Designing a nanobody against ribosomal protein bL21

The target was bL21, a protein of the bacterial large ribosomal subunit. Its binding site was a patch of beta strands and adjoining loops, mixing hydrophobic side chains, charges and accessible backbone. Every structure and binding effect described here was predicted by computation rather than measured.

Target sequence: MFAVFESGGKQHRVAEGEVVRLERLDGAPGDTIVFDRVLMIAEGDDVAIGEPLVEGGQVTGEVVGQGRGKKIRVIKFKRRKNYLRKKGHRQAFTDVRITAINR

Starting nanobody, 118 residues: EVQLVESGGGLVQAGGSLRLSCAASGFTFSDYRMGWYRQAPGKQRVVVASIYSDGSTYYPDSVKGRFTISRDNAKNTVYLQMNSLKPEDTAVYYCAKYSKSNESAAHWGQGTQVTVSS

The two are predicted to dock like this:
Amino acid sequence: MFAVFESGGKQHRVAEGEVVRLERLDGAPGDTIVFDRVLMIAEGDDVAIGEPLVEGGQVTGEVVGQGRGKKIRVIKFKRRKNYLRKKGHRQAFTDVRITAINR
Amino acid sequence: EVQLVESGGGLVQAGGSLRLSCAASGFTFSDYRMGWYRQAPGKQRVVVASIYSDGSTYYPDSVKGRFTISRDNAKNTVYLQMNSLKPEDTAVYYCAKYSKSNESAAHWGQGTQVTVSS
């Protein structure tokens, strides 16, 4: 069983037990967080697709921790144009363990 | 510090009504989406109603037409009117404050017990 939910303007595909790294959320380790902007839930052949949200759909998680990512260096791989990430920038994130997917 | 204090729970017979209240403090209440969730024994916490800062509401089908959420921004209070109660509505009911950044329910009260007898 998996779900797609929206958090921080992004979509996340998750299954129960996964730890997902999300854009910073409020919460301390152990806190319950519920996401009720669920776009899709699939369990085998039973697929619920939202219009735009799955009615009654929610994804429940537990905060694992808060953190900041490592520095990101631009990979000098062939691209059409120079692209740059801010050097030294660290994105704040929240790690959340998915504990339940419900409809 | 965010505080949410639920009240109004109790024992009621099937078909009856209850009105829950949630007194909120520690934040600018009128700016935030608020909600009611419930948790039955051995089950997870699930949404039963939410209300946006502009007053628009959301209900899952299981309670639509029976439950009504409302808010009074002058009193920093959110309400849940529950009508036509069924034994399946028996749960601990939690008031929730949503985060603005991603609309997740992240702050909870201590809950109030609602028990519907058959």
């Amino acid at each position: 069983m998996f779900a797609v939910f929206e958090s921080g303007g992004k979509q996340h595909r998750v299954a129960e037990g996964e730890v997902v790294r999300l854009e910073r959320l409020d919460g301390a380790p152990g806190d319950t967080i519920v996401f009720d902007r669920v776009l899709m839930i699939a369990e085998g052949d039973d697929v619920a697709i939202g219009e735009p949200l799955v009615e009654g759909g929610q994804v429940t998680g537990e905060v694992v921790g808060q953190g900041r990512g490592k520095k990101i260096r631009v990979i000098k791989f062939k691209r059409r144009k120079n692209y740059l990430r801010k050097k030294g920038h660290r994105q704040a994130f929240t790690d959340v363990r998915i504990t339940a997917i419900n409809r | 510090e965010v505080q949410l204090v639920e009240s109004g729970g109790g024992l009621v017979q099937a078909g009856g009504s209850l009105r829950l209240s949630c007194a909120a403090s520690g934040f600018t209440f009128s700016d935030y989406r608020m909600g009611w969730y419930r948790q039955a024994p051995g089950k997870q916490r699930v949404v039963v109603a939410s209300i946006y800062s502009d007053g628009s509401t959301y209900y899952p089908d299981s309670v639509k037409g029976r439950f009504t959420i409302s808010r009074d921004n002058a009193k920093n209070t959110v309400y849940l009117q529950m009508n036509s109660l069924k034994p399946e509505d028996t749960a601990v009911y939690y008031c929730a404050k949503y985060s603005k950044s991603n609309e997740s329910a992240a702050h909870w009260g201590q809950g109030t017990q609602v028990t519907v007898s058959s």

Numbering is sequential along each chain, with no antibody scheme. The starting nanobody used both its framework and its binding loops (CDRs), with CDR3 lying against the target around Val34. Each design added one mutation to the baseline, the best design so far.

The first design put glutamate in place of Tyr98, a CDR3 residue that hydrogen-bonded to target Asp36. Set against the baseline, it was a weaker predicted binder. No reliable pose emerged, but a carboxylate would probably repel the aspartate.

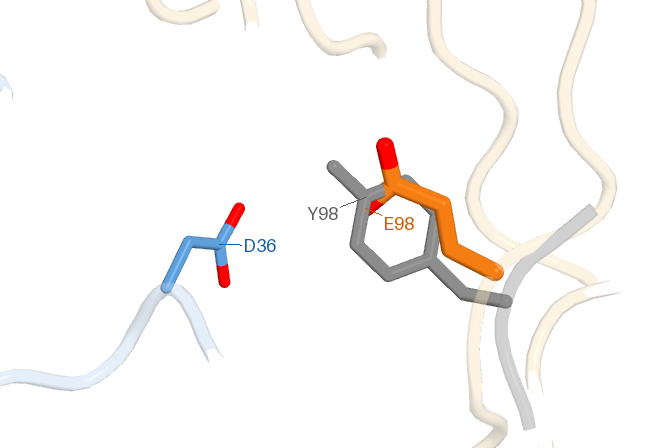
Glutamate (orange) in place of Tyr98 (gray), overlaid on the baseline pose with target Asp36 (blue). The close-ups each come from a single predicted structure, whose polar contacts are dashed; some don't hold up in repeat predictions, and the text doesn't count them.

Next came arginine in place of CDR3 Asn102, which hydrogen-bonded to target Ser7 and rested against Ser7 and Leu25. This variant was predicted to bind worse. Its placement was uncertain, though a long cation may be unwelcome on a face that includes target Arg37.

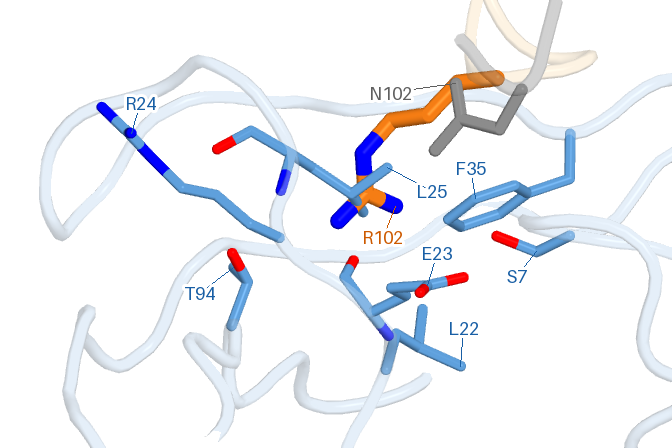
Arginine in place of Asn102, overlaid on the baseline pose with target Ser7, Arg24 and Leu25.

Serine went in place of CDR3 Ala105, whose backbone hydrogen-bonded to that of target Val34. The computed effect on binding was detrimental. The new contacts were unresolved, but a hydroxyl might compete with the backbone pairing or be costly to bury.

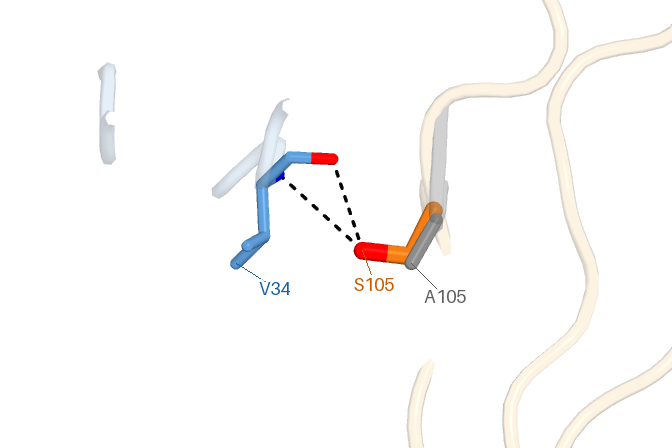
Serine in place of Ala105, with target Val34.

Leucine was tried in place of CDR1 Arg33, which formed a salt bridge with target Asp36. In the model, it looked like a worse binder than the baseline. It had no dependable pose, plausibly because leucine cannot balance the aspartate's charge.

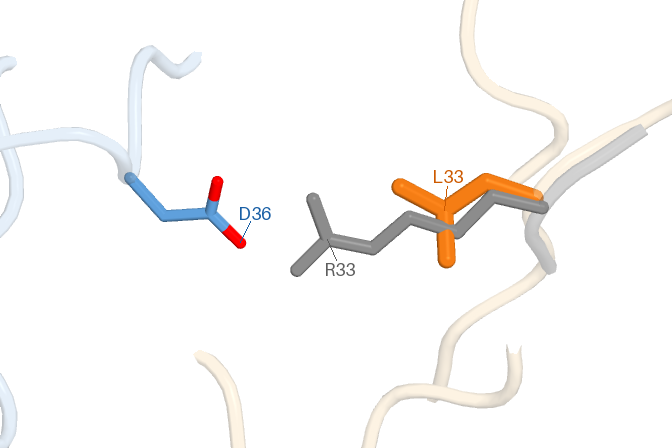
Leucine in place of Arg33, overlaid on the baseline pose with target Asp36.

Another design had tryptophan in place of Tyr98, the hydrogen-bond partner of target Asp36. Modeling suggested that the binder lost affinity. The geometry was unclear, but the bulkier indole may not put its donor where tyrosine held its hydroxyl.

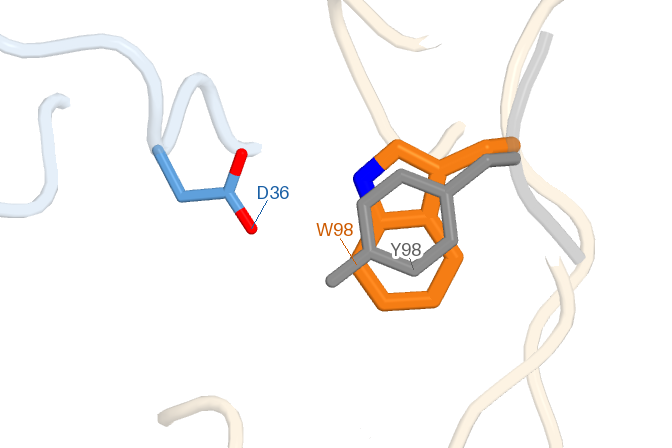
Tryptophan in place of Tyr98, with target Asp36.

Histidine went in place of CDR3 Glu103, which lay against target Arg37 in a salt bridge. Compared with the baseline, this was a weaker predicted binder. It could not be placed with confidence, and losing the negative charge was a likely cause.

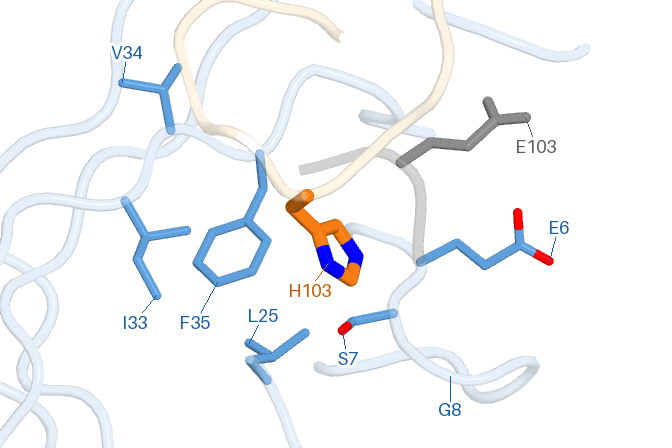
Histidine in place of Glu103, with target Glu6, Ser7, Gly8 and Phe35.

Glycine in place of Ser101 altered a CDR3 residue that only grazed target Gly8. The variant was expected to bind worse. No clear pose resulted, and so faint a contact did not explain the loss, although glycine may have loosened the loop.

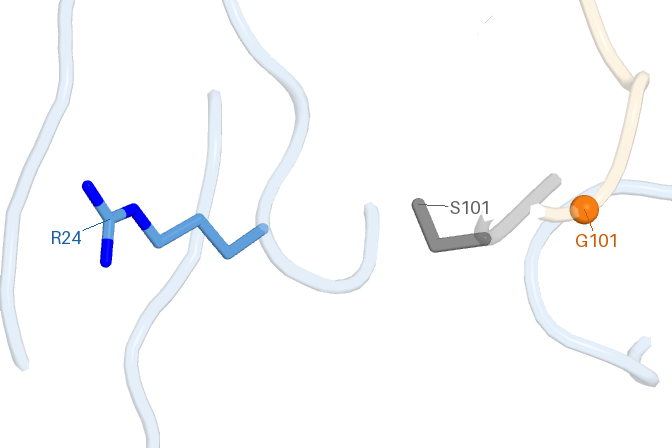
Glycine in place of Ser101, overlaid on the baseline pose with target Arg24.

Lysine in place of Tyr98 offered a positive charge where the phenol had hydrogen-bonded to target Asp36. The predicted effect was unfavorable. Its contacts were uncertain, but alongside glutamate and tryptophan it suggested that tyrosine's shape and hydroxyl mattered more than charge.

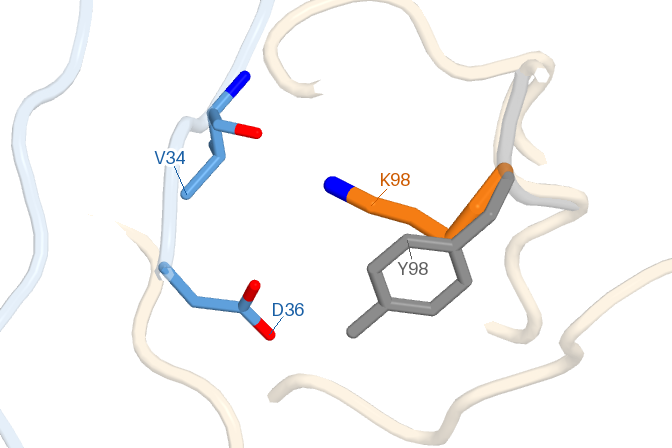
Lysine in place of Tyr98, overlaid on the baseline pose with target Val34 and Asp36.

Proline was put in place of Ala105, the backbone partner of target Val34. The modeled variant looked like a poorer binder than the baseline. No trustworthy arrangement was found. Proline lacks an amide hydrogen and, like serine, may have disturbed the pairing.

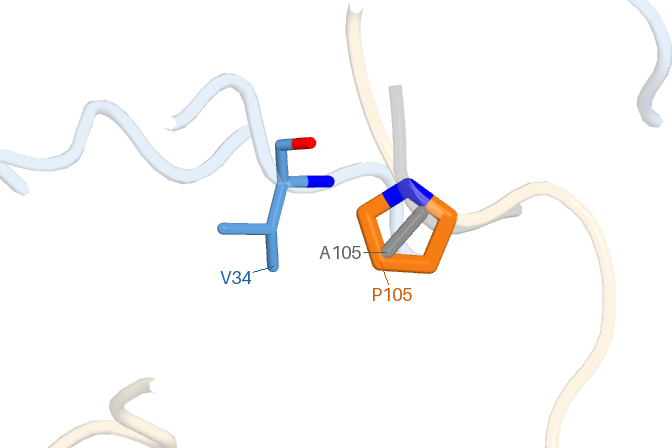
Proline in place of Ala105, overlaid on the baseline pose with target Val34.

Tryptophan in place of Glu103 brought a large ring to the position that paired with target Arg37. The calculations indicated a loss of affinity. They left the pose unsettled, but extra surface apparently could not substitute for glutamate's polar contact.

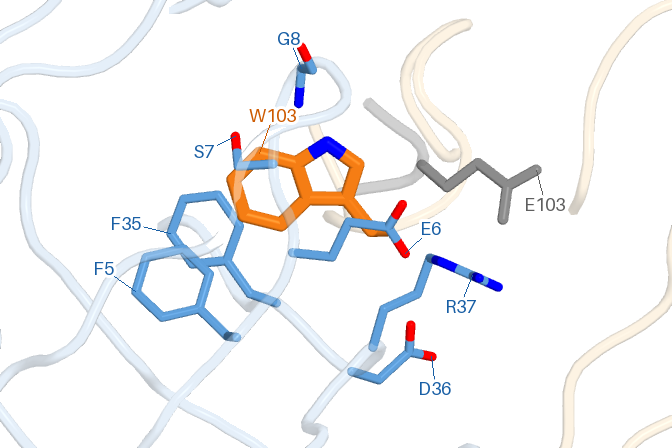
Tryptophan in place of Glu103, overlaid on the baseline pose with target Ser7, Phe35 and Arg37.

Tyrosine went in place of Arg33, the salt-bridge partner of target Asp36. Against the baseline, it was computed to be a weaker binder. Its contacts could not be read, but with leucine it pointed to a need for positive charge here.

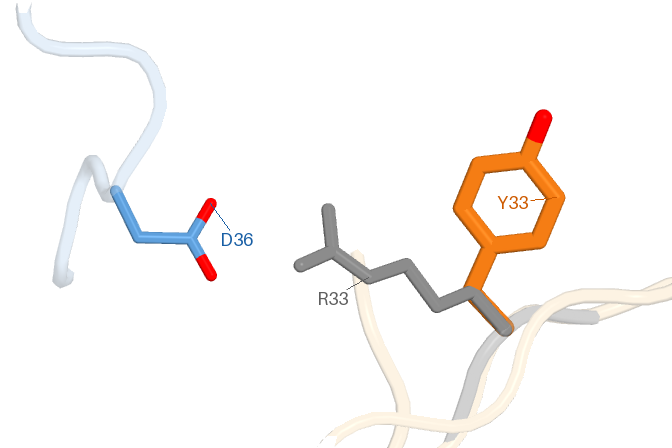
Tyrosine in place of Arg33, overlaid on the baseline pose with target Asp36.

Methionine was tried in place of Asn102, which touched target Leu25 and hydrogen-bonded to target Ser7. This design was predicted to bind better and became the baseline. Methionine itself only brushed target Arg37, so its own contacts did not explain the gain. Elsewhere, binder Tyr98 now packed against target Asp36. Binder Glu103 lay against target Ser7 and Arg37 and hydrogen-bonded to the Gly8 backbone, though without its salt bridge and near the like charge of target Glu6. Methionine, unlike arginine, may have let the loop settle more favorably.

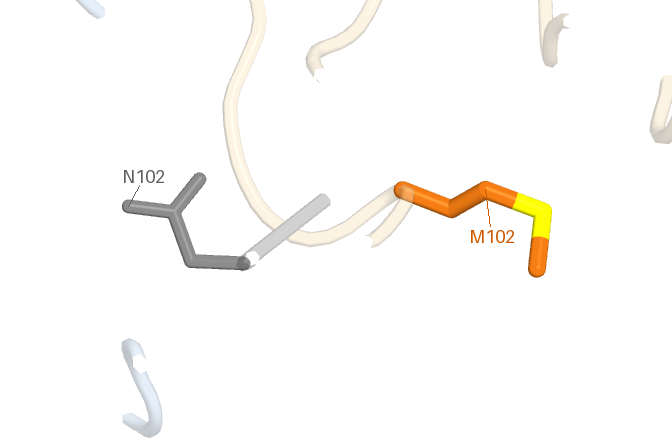
Methionine in place of Asn102, with the earlier binder laid onto the variant's pose and no target residue near enough to draw.

With Met102 carried forward, aspartate went in place of Glu103, which touched target Ser7 and Arg37 and bonded to the Gly8 backbone. The computed effect was strongly detrimental. No convincing pose remained. Since the charge was unchanged, the shorter side chain probably lacked the necessary reach.

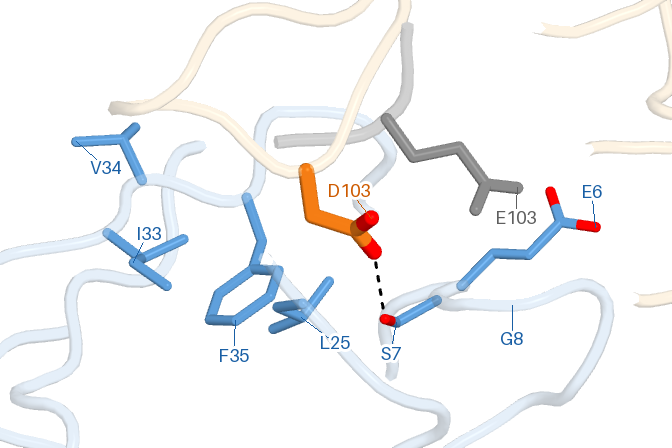
Aspartate in place of Glu103, with target Glu6, Ser7 and Gly8.

Leucine in place of Asp31 changed a CDR1 residue with no steady target contact. In the prediction, it looked like a far worse binder than the baseline. The pose was doubtful, and the contacts offered no explanation.

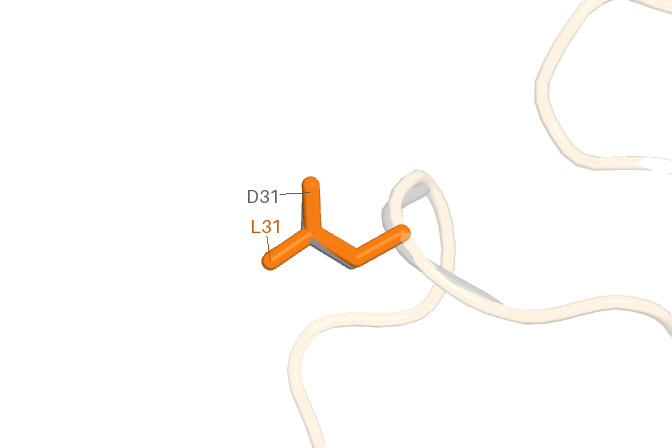
Leucine in place of binder Asp31, overlaid on the baseline pose with no target residue near enough to draw.

Glutamine in place of Glu103 neutralized the residue that sat near target Glu6, touched Ser7 and Arg37, and bonded to Gly8. Modeling suggested a large loss of affinity. The new contacts were undetermined, but the replacements together implied that this position needed both glutamate's length and its charge.

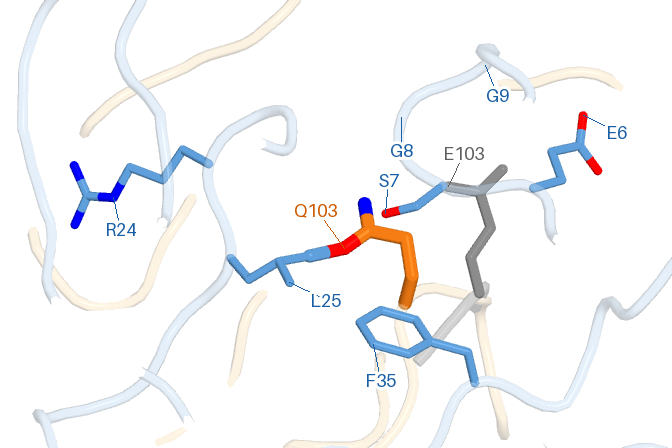
Glutamine in place of Glu103, with target Glu6, Ser7, Gly8 and Gly9.

Isoleucine went in place of CDR3 Ala106, which rested on target Ile33. Set against the baseline, this was a stronger predicted binder, and the mutation was kept. Isoleucine still touched target Ile33 and also reached Asp26, probably filling space that alanine's methyl group had left open.

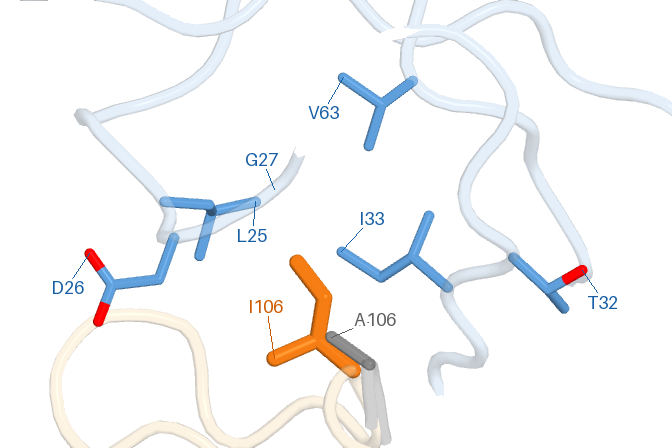
Isoleucine in place of Ala106, with target Asp26, Gly27 and Ile33.

On the baseline carrying Met102 and Ile106, tyrosine went in place of CDR3 Ser104, which touched target Ile33 and Phe35. The variant was predicted to bind better and became the baseline. Tyrosine kept both contacts, added target Leu25 and Asp26, and hydrogen-bonded to the Asp26 backbone. Its ring likely covered the hydrophobic patch while its hydroxyl found a partner at the rim.

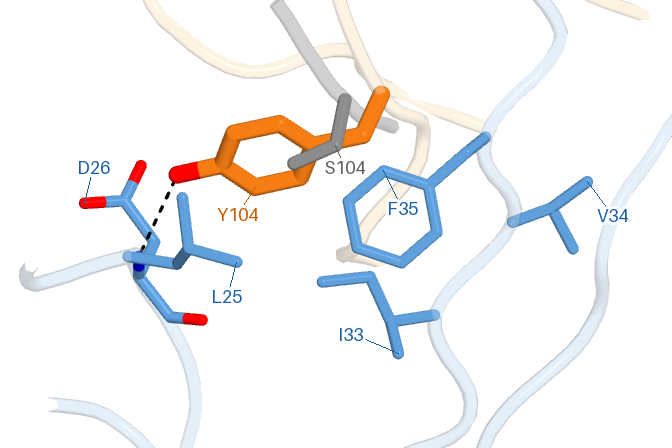
Tyrosine in place of Ser104, with target Leu25, Asp26, Ile33 and Phe35.

The best design overall combined Met102, Tyr104 and Ile106. It ranked far above the start in predicted binding, and its interface was modeled with confidence.

Final sequence: EVQLVESGGGLVQAGGSLRLSCAASGFTFSDYRMGWYRQAPGKQRVVVASIYSDGSTYYPDSVKGRFTISRDNAKNTVYLQMNSLKPEDTAVYYCAKYSKSMEYAIHWGQGTQVTVSS

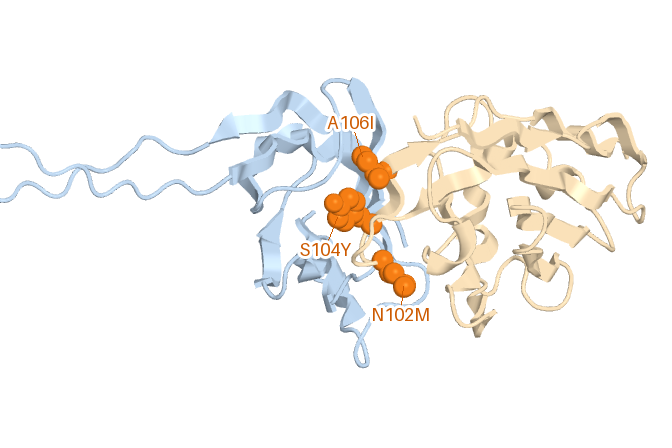
The final complex, with the target pale blue, the binder pale orange and the side chains that differ from the start as orange spheres.

The predictions favored a binder that kept its polar anchors: Arg33 for a salt bridge and Tyr98 for a hydrogen bond to target Asp36, and Glu103 for a full-length acid beside target Ser7, Gly8 and Arg37. They favored a small alanine at binder position 105, paired with the backbone of target Val34. On either side there was room for bulk, with tyrosine at 104 over target Leu25, Ile33 and Phe35, and a branched hydrophobic residue at 106 against target Asp26, Gly27 and Ile33. Methionine at 102 appeared to help indirectly.

The framework also carried part of the modeled interface, although it was never varied. Binder Tyr37 and Trp108 lay against target Val34, while binder Arg45 and Val47 made backbone hydrogen bonds to target Gln58.

The predictions disfavored replacing the polar anchors, even with close chemical relatives. They also argued against arginine at binder position 102, serine or proline at 105, glycine at 101 and leucine at 31, the last two despite little or no contact with the target.